# Side-chain replacements in a minibinder for an LRAT domain-containing protein

The target was an LRAT domain-containing protein from Nothobranchiidae.

Target sequence: MSFASVSGPPRQQFADEELRDRDGKQPKPGDLIEIFRVTYQHWAVYIGEGNVVHFVASEGASGISTMPDKDQKGTVRKEKLKDVVGDSKWTINNYLDEKYPPRCNNDIVKAACNLVDSELSYNLFSYNCEHFATEMRNGRAVSRQVDKAKDVAVKGLGLLASTVSR

Starting binder: MSERQKLFFKYMTLRIMMEMVGDEDEEEDERIFKAARKSFAKIEELEKKRKEYEKEAEKYLKELLKRLARKVKRKLRRQ

The predicted pose of the binder on its target:
């Protein structure tokens, strides 16, 4: 014996139309959301109706994020976009689409939603929120923010080794 | 990039460089990296608190603007 919990259709369509990124663009299901935190960027997958799915380390405090660089437990969460962004600026950014064609939008949303409440290993350098987001949309776990740091590190070590060996 | 983002970028590059070189003092390196991460977490926390106080100040200024509008309206009725 169960009861219907909802009378009348919800107004999810209007909620989606009220959301605009920093450039005034409205997100569509499957879009990647880049959120500008104080020291880093947090990433999420927009799934429609004002909701996102994103991957966070389990030690993250409410409103205070860390990106651990040792493997630890992370959780895939479904949350309201407005709650996740708070006062941070955010933008729609599907930067990987040219290199790796995205899945169709319904498949992106399905993949992300199938993982909600899953516990996965989190690591800043090998698998963080950006890796999760790009994997959901483009089928490849990529973090541009980490990859740039790796490129600079390799070049920096070359220069340091050259300087020291003289 | 903001200055704080540049600082965390430096943290990432140093972490990667030291991992690539490797050596015998990994325990001390890890202690220092852990301390650095705590500092970054504090930076995030303080910025959140700063924004909260900004919102609180804005709230009170909006109330004062409403009170000013009421005062002006009353003064105009007396004329």
């Amino acid at each position: 014996m169960s009861f219907a919990s909802v009378s009348g259709p919800p107004r999810q369509q209007f909620a989606d139309e009220e959301l605009r990124d920093r450039d005034g663009k409205q997100p569509k299901p499957g879009d990647l959301i880049e959120i500008f935190r104080v020291t880093y960027q947090h990433w999420a997958v927009y799934i429609g109706e004002g909701n996102v799915v994103h991957f966070v380390a389990s030690e993250g405090a409410s409103g205070i994020s860390t990106m651990p660089d040792k493997d630890q437990k992370g959780t895939v969460r479904k949350e309201k976009l407005k709650d996740v962004v708070g006062d941070s600026k955010w933008t729609i950014n599907n930067y990987l689409d040219e290199k790796y064609p995205p899945r169709c939008n319904n498949d992106i949303v399905k993949a992300a939603c199938n993982l909600v409440d899953s516990e996965l290993s989190y690591n800043l350098f090998s698998y963080n929120c950006e890796h999760f987001a790009t994997e959901m949309r483009n089928g490849r776990a990529v973090s541009r923010q980490v990859d740039k740091a790796k490129d600079v590190a390799v070049k920096g070590l070359g220069l340091l080794a050259s300087t020291v060996s003289r | 990039m903001s200055e704080r983002q540049k600082l965390f970028f430096k943290y990432m590059t140093l972490r990667i460089m030291m991992e690539m070189v490797g050596d015998e003092d990994e325990e001390e390196d890890e202690r220092i990296f852990k301390a650095a991460r705590k500092s970054f977490a504090k930076i995030e926390e303080l910025e959140k608190k700063r924004k909260e106080y900004e919102k609180e100040a804005e709230k009170y200024l909006k109330e004062l603007l409403k009170r000013l509008a009421r005062k002006v309206k009353r003064k105009l009725r007396r004329q």

All structures and binding effects here were predicted from computer-built interfaces, not measured.

Step 1. Introduced into the starting binder, R15->H produced no net change in predicted binding. In helix 1, R15 had formed a salt bridge with target D69 and rested against F125. Histidine, shorter and mostly uncharged, gave up the bridge but kept F125 and reached target P68, which may have compensated. The starting binder remained the best design so far.

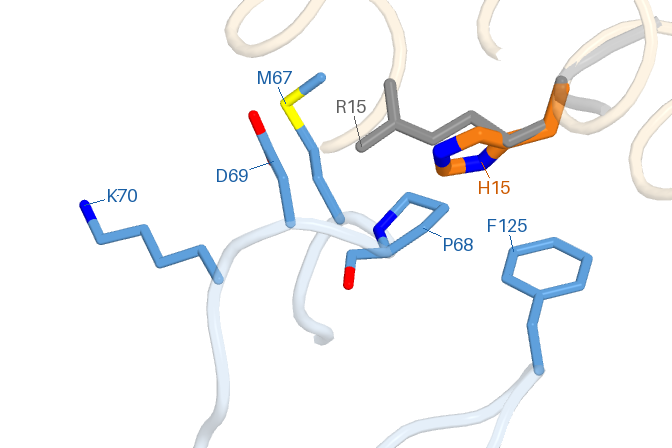
R15->H near target P68, D69 and F125, with the old side chain gray, the new one orange and target residues blue. Throughout, dashed lines are the polar contacts of just the one model drawn; only those that persist from model to model count as bonds in the text.

Step 2. F8->Q yielded a looser predicted binder and was not kept. The phenylalanine ring, in helix 1, had lain against target T39, Y40 and L124, whereas glutamine reached only T39. A polar amide was probably a poor substitute for a broad nonpolar ring on this patch.

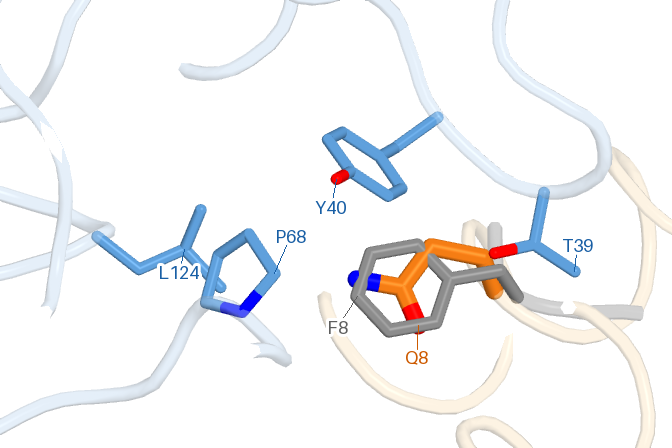
F8->Q beside target T39, Y40 and L124.

Step 3. With R4->K, R37->Q and E44->D, the binder was likely better, and it became the best design so far. K4 still met target V38. In helix 2, Q37 preserved the hydrogen bond to the backbone of target M67 and added packing there, while the shorter D44 lost glutamate's hydrogen bonds to target T39. Binder F8 also gained contact with M67. No replacement could be credited individually.

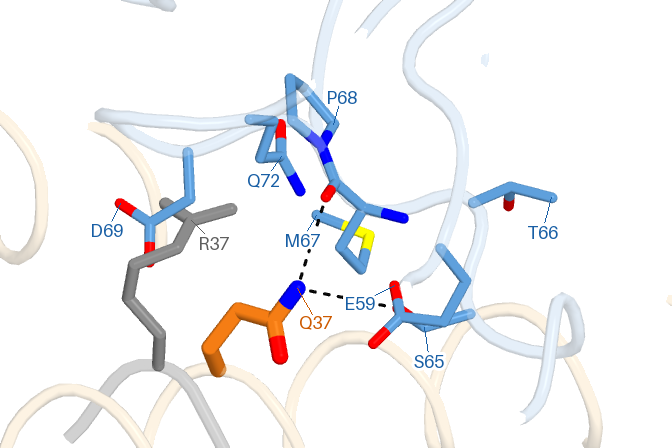
Binder R37->Q near target M67, P68 and D69.

Step 4. Under Q37->N, predicted affinity moved upward, and the replacement was carried forward. The shorter amide exchanged its hydrogen bond to the backbone of target M67 for bonds to the P68 backbone and to D69. Asparagine's reach apparently suited this loop better in that pose.

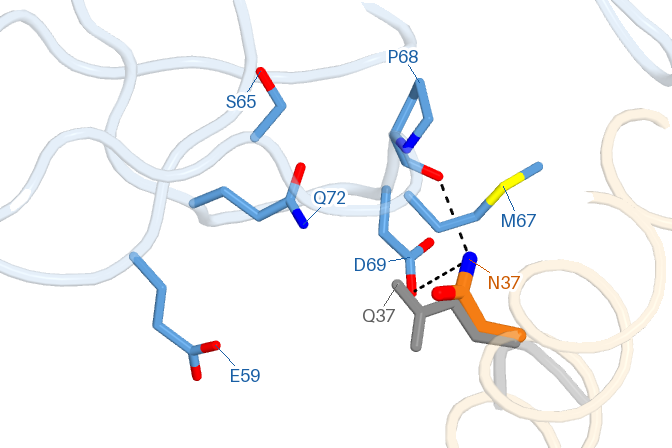
Q37->N near target M67, P68 and D69.

Step 5. The K4->R, M17->Q and E47->P variant had a tighter predicted grip and became the best design so far. The restored R4 stayed against target V38, while P47, in a binder loop, let go of it. Q17 remained beside target A153 and L157, lost G156, and hydrogen-bonded to the A153 backbone, which methionine's side chain could not do. Binder E45 also acquired a hydrogen bond to target S65, while N37 now only grazed M67. Which change mattered most was unresolved.

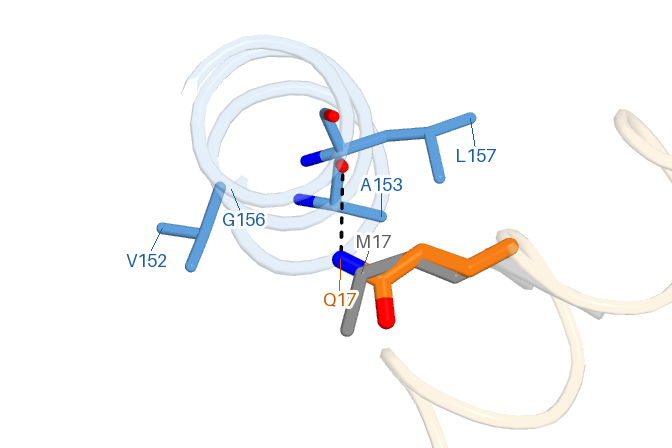
M17->Q beside target A153, G156 and L157.

Step 6. Together, I16->P, N37->H and L76->E produced a large loss in predicted binding and were discarded. The variant could not be placed reliably, so only the old contacts offered clues. I16 had nestled among target F125, A149, K150 and A153, and L76, in helix 3, against A161 and S165. Proline may have disrupted helix 1, and glutamate may have suited the leucine's site poorly. N37 had had little contact to lose.

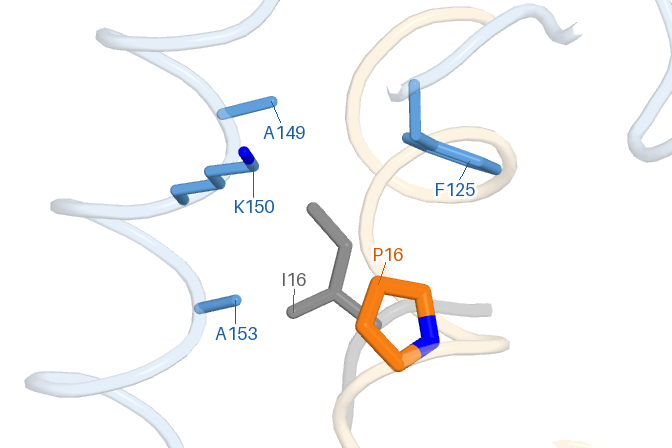
I16->P, overlaid on the earlier pose, with target F125, A149, K150 and A153.

Step 7. R4->F, R50->Y and L76->I yielded a much looser predicted binder, again without a trustworthy pose, and were dropped. Both arginines had leaned on target V38, and L76 on A161 and S165. Rigid rings may have fitted less well than flexible arginines, and isoleucine branches closer to the backbone than leucine, but these effects could not be separated.

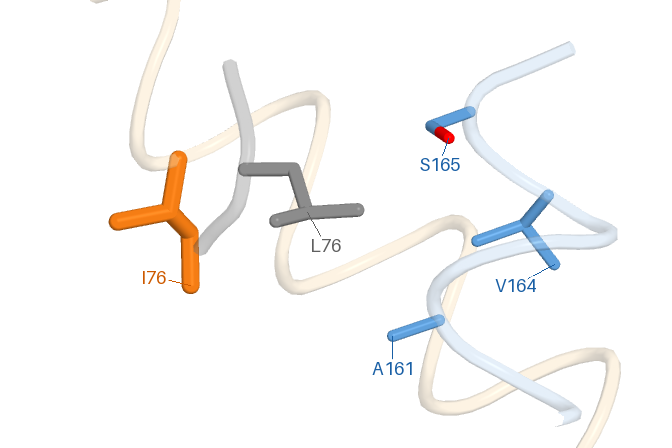
L76->I, overlaid on the earlier pose, with target A161, V164 and S165.

Step 8. With E45->H alone, the binder was likely far poorer, and the best design so far stood. E45, in helix 2, had hydrogen-bonded to target S65, whereas histidine found no stable partner. The whole binder shifted, breaking the hydrogen bond from Y11 and the salt bridge from R15 to target D69. That rearrangement may have cost more than the S65 bond, although the contacts did not explain why it happened.

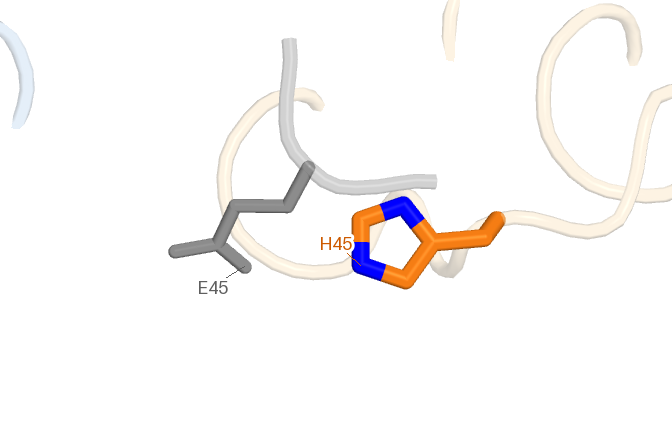
E45->H, with the old binder overlaid on the new pose and no target residue near enough to draw.

Step 9. Under Q5->D, E19->D and E45->L, predicted affinity moved sharply downward, and none was kept. Q5 had hydrogen-bonded to the backbone of target R37, E19 had paired with target K70, and E45 had bonded to S65. The shorter aspartates may have fallen short, and leucine's side chain cannot hydrogen-bond, but there was no dependable pose to check this against.

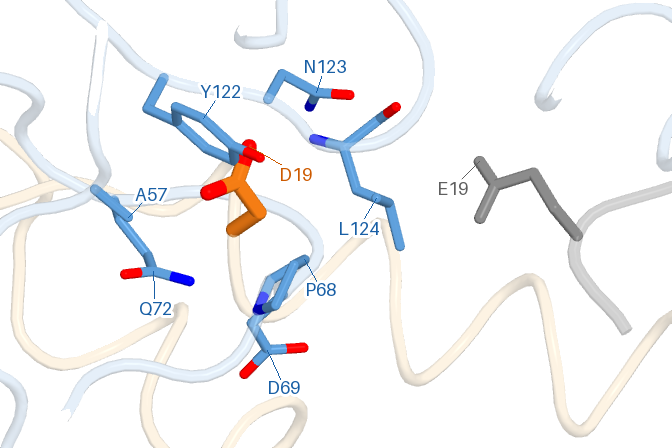
E19->D, overlaid on the earlier pose, with target P68, D69 and L124.

Step 10. The S2->Q, Q17->E and A41->R variant had a far looser predicted grip and was set aside. Binder positions 2 and 41 had little contact before or after. E17 stayed beside target A153 and L157 but lost the backbone hydrogen bond, as expected when a charged carboxylate replaces an amide donor. The pose also shifted, detaching Y11 and R15 from target D69, so the loss could not be pinned on E17.

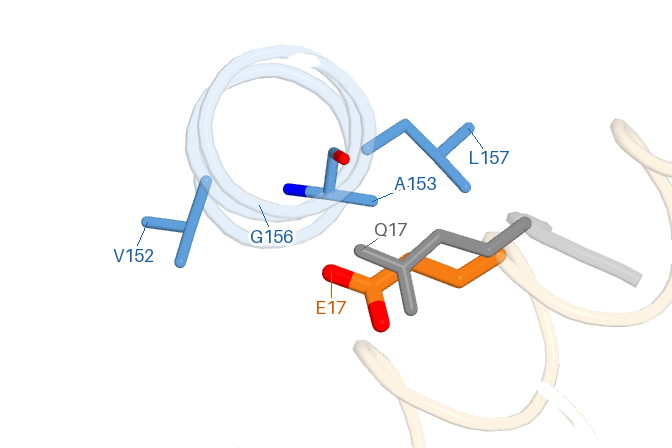
Q17->E beside target A153 and L157.

Step 11. Introducing R15->M, N37->Y and L76->F produced a loss in predicted binding, and they were not retained. M15 touched target M67 and F125 but could not form the D69 salt bridge. Y37 reached target T66, while the bulkier F76 lost A161 and only brushed S165. Since histidine had shed the same bridge harmlessly in step 1, weaker helix 3 packing or the loss of Y11's bond to D69 may have contributed.

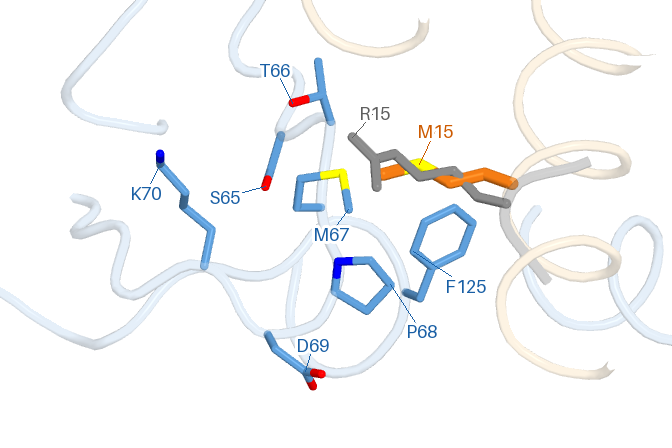
R15->M near target M67, D69 and F125.

Step 12. F9->L, T13->G and V21->F yielded a much looser predicted binder and were rejected. L9 still met target K148, A149 and V152, and F21 still met L157. Glycine, however, nearly abandoned threonine's contacts with target A149, V152 and A153, and binder M20 lost V154. With no side chain, G13 plausibly left a gap and made helix 1 floppier, though it was not tested alone.

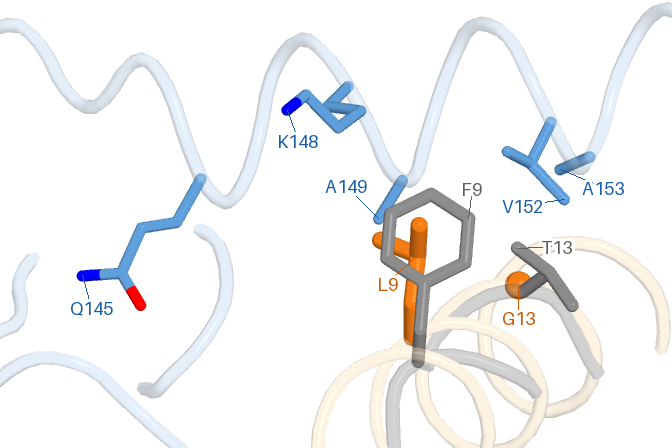
F9->L and T13->G facing target K148, A149, V152 and A153.

Step 13. With R15->F, I16->M, M20->E and E45->A, the binder was likely far poorer and was not kept. The pose moved, leaving F15, E20 and A45 without lasting contacts and breaking Y11's bond to target D69. M16 held target F125 and A149 but lost K150 and A153. M20 had covered target V154 and L157, a greasy surface where a charge was probably unwelcome.

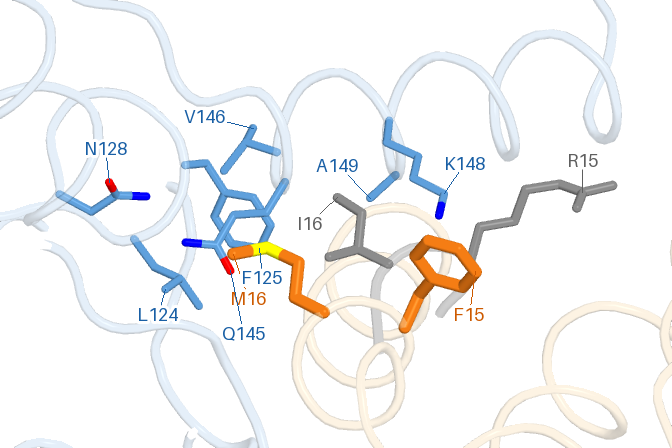
I16->M and R15->F near target L124, F125 and A149, with the old binder overlaid on the new pose.

Step 14. Under Q5->M, F8->L and L68->I, predicted affinity fell steeply, no reliable pose emerged, and the variant was dropped. Methionine could not donate Q5's hydrogen bond. F8 had spanned target T39, Y40, M67 and L124, and binder L68 had lain against L157 and L160. Both of these positions stayed hydrophobic, hinting that size and shape mattered too.

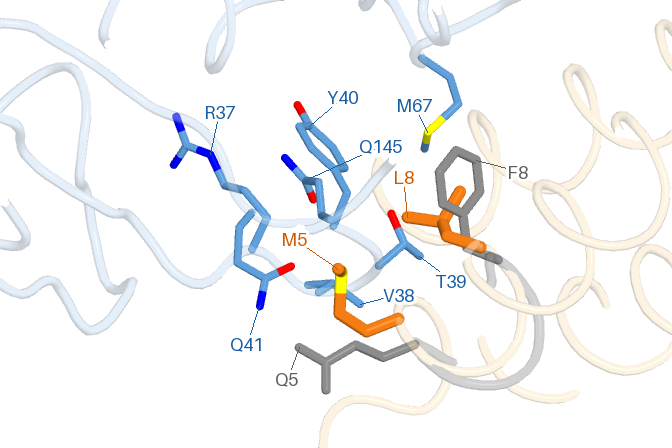
F8->L and Q5->M, overlaid on the earlier pose, with target R37, T39, Y40 and M67.

Step 15. The F9->E, E19->D, N37->R and E45->K variant had a far looser predicted grip and was discarded. Salt bridges appeared from E9 to target K148 and from binder R37 to target D69, but D19 lost target K70 and K45 lost S65. E9 also surrendered the ring's packing against A149 and V152, which an exposed ion pair may not have repaid.

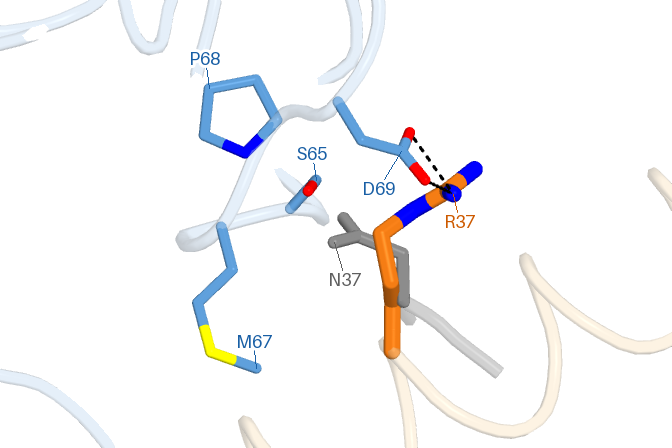
Binder N37->R near target M67, P68 and D69.

Step 16. Together, T13->V, N37->R, A41->E and A69->I produced a gain in predicted binding and gave a new best design so far. V13 kept threonine's contacts with target A149, V152 and A153, offering them a methyl in place of a hydroxyl. Binder I69 put a larger side chain against target L160, which V72 now reached too. Binder R37 bridged to target D69, as in step 15, and E41 made no lasting contact. Better nonpolar packing was a plausible, unisolated cause. E45 lost its bond to target S65, so that bond appeared dispensable.

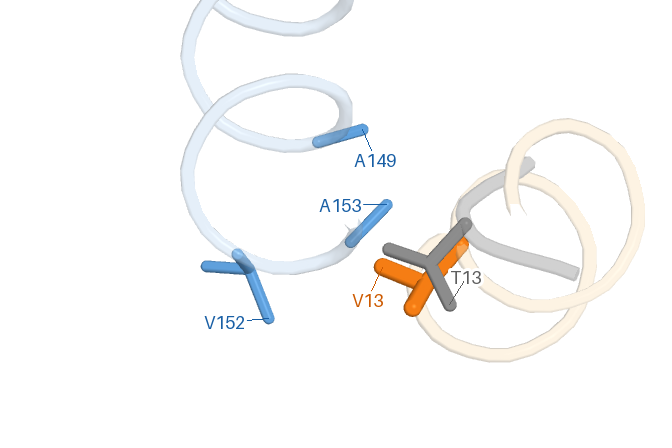
T13->V against target A149, V152 and A153.

Step 17. Q5->A, M12->Y, R50->A and I69->L yielded a much looser predicted binder and were not kept. The alanines largely withdrew from target T39 and V38. Y12 retained target L124 and A149 but lost F125 and Q145, perhaps because a rigid ring could not settle as methionine had. L69 still met target L160, but binder V72 no longer did, and F8 lost target L124.

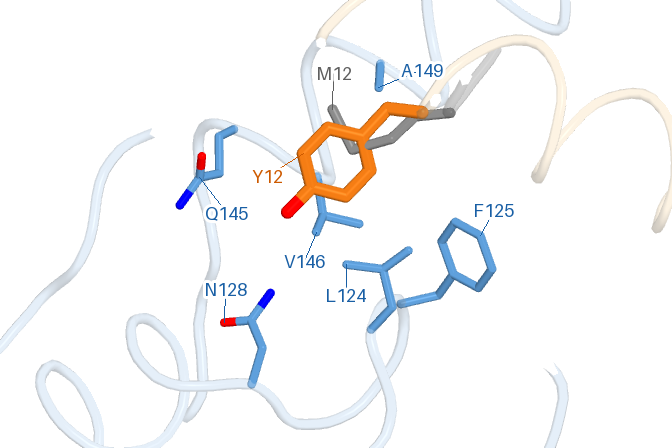
M12->Y among target L124, F125, Q145 and A149.

Step 18. With Q5->V, E45->W and L76->S, the binder was likely far poorer, could not be placed with confidence, and was dropped. Q5 had rested on target T39 and L76 on A161 and S165, so the smaller side chains may have removed useful packing. E45 no longer had a stable partner, and the contacts did not reveal what tryptophan did.

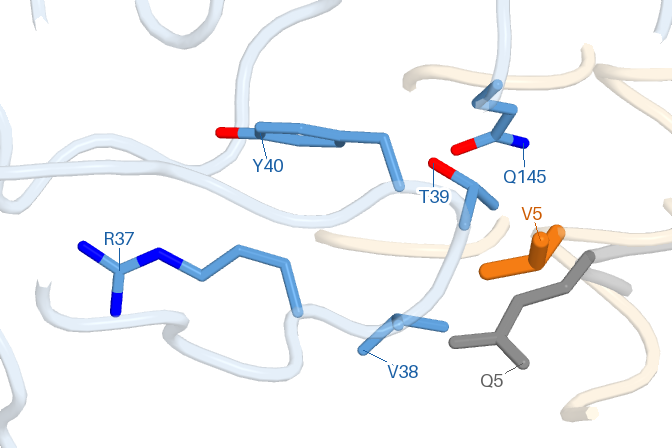
Q5->V, overlaid on the earlier pose, with target R37, V38 and T39.

The best design overall came from step 16. It had a confidently modelled interface and was predicted to bind far better than the start, carrying T13->V, M17->Q, A41->E, E44->D, E47->P and A69->I, with positions 4 and 37 back at arginine.

Final binder: MSERQKLFFKYMVLRIQMEMVGDEDEEEDERIFKAARKSFEKIDELPKKRKEYEKEAEKYLKELLKRLIRKVKRKLRRQ

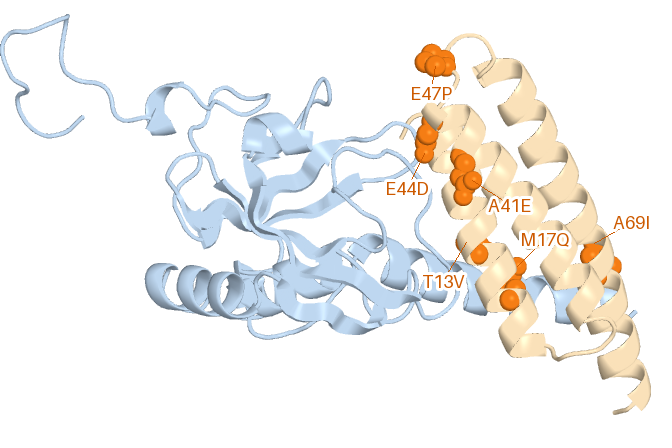
The final complex, with the target pale blue, the binder pale orange and side chains differing from the start as orange spheres.

The predictions favored a largely nonpolar face on helix 1: an aromatic F8 against target L124, a flexible M12 by F125, and F9, V13, I16, M20 and V21 along the target helix from K148 to L157. Q17 added a donor for the A153 backbone. In helix 3, aliphatic L68, I69, V72 and L76 covered target L157, L160, A161 and S165.

Around target D69, the predictions favored polar partners: a hydrogen bond from Y11, arginine or histidine at binder position 15, and asparagine or arginine at 37. Binder R4, Q5, D44 and R50 attended target V38 and T39.

The clearest single replacements to avoid were F8->Q and E45->H. Evidence from combined replacements, which was less certain, also argued against proline or glycine within helix 1, acidic side chains at binder positions 9, 17 and 20, tyrosine at 12, and replacing L76.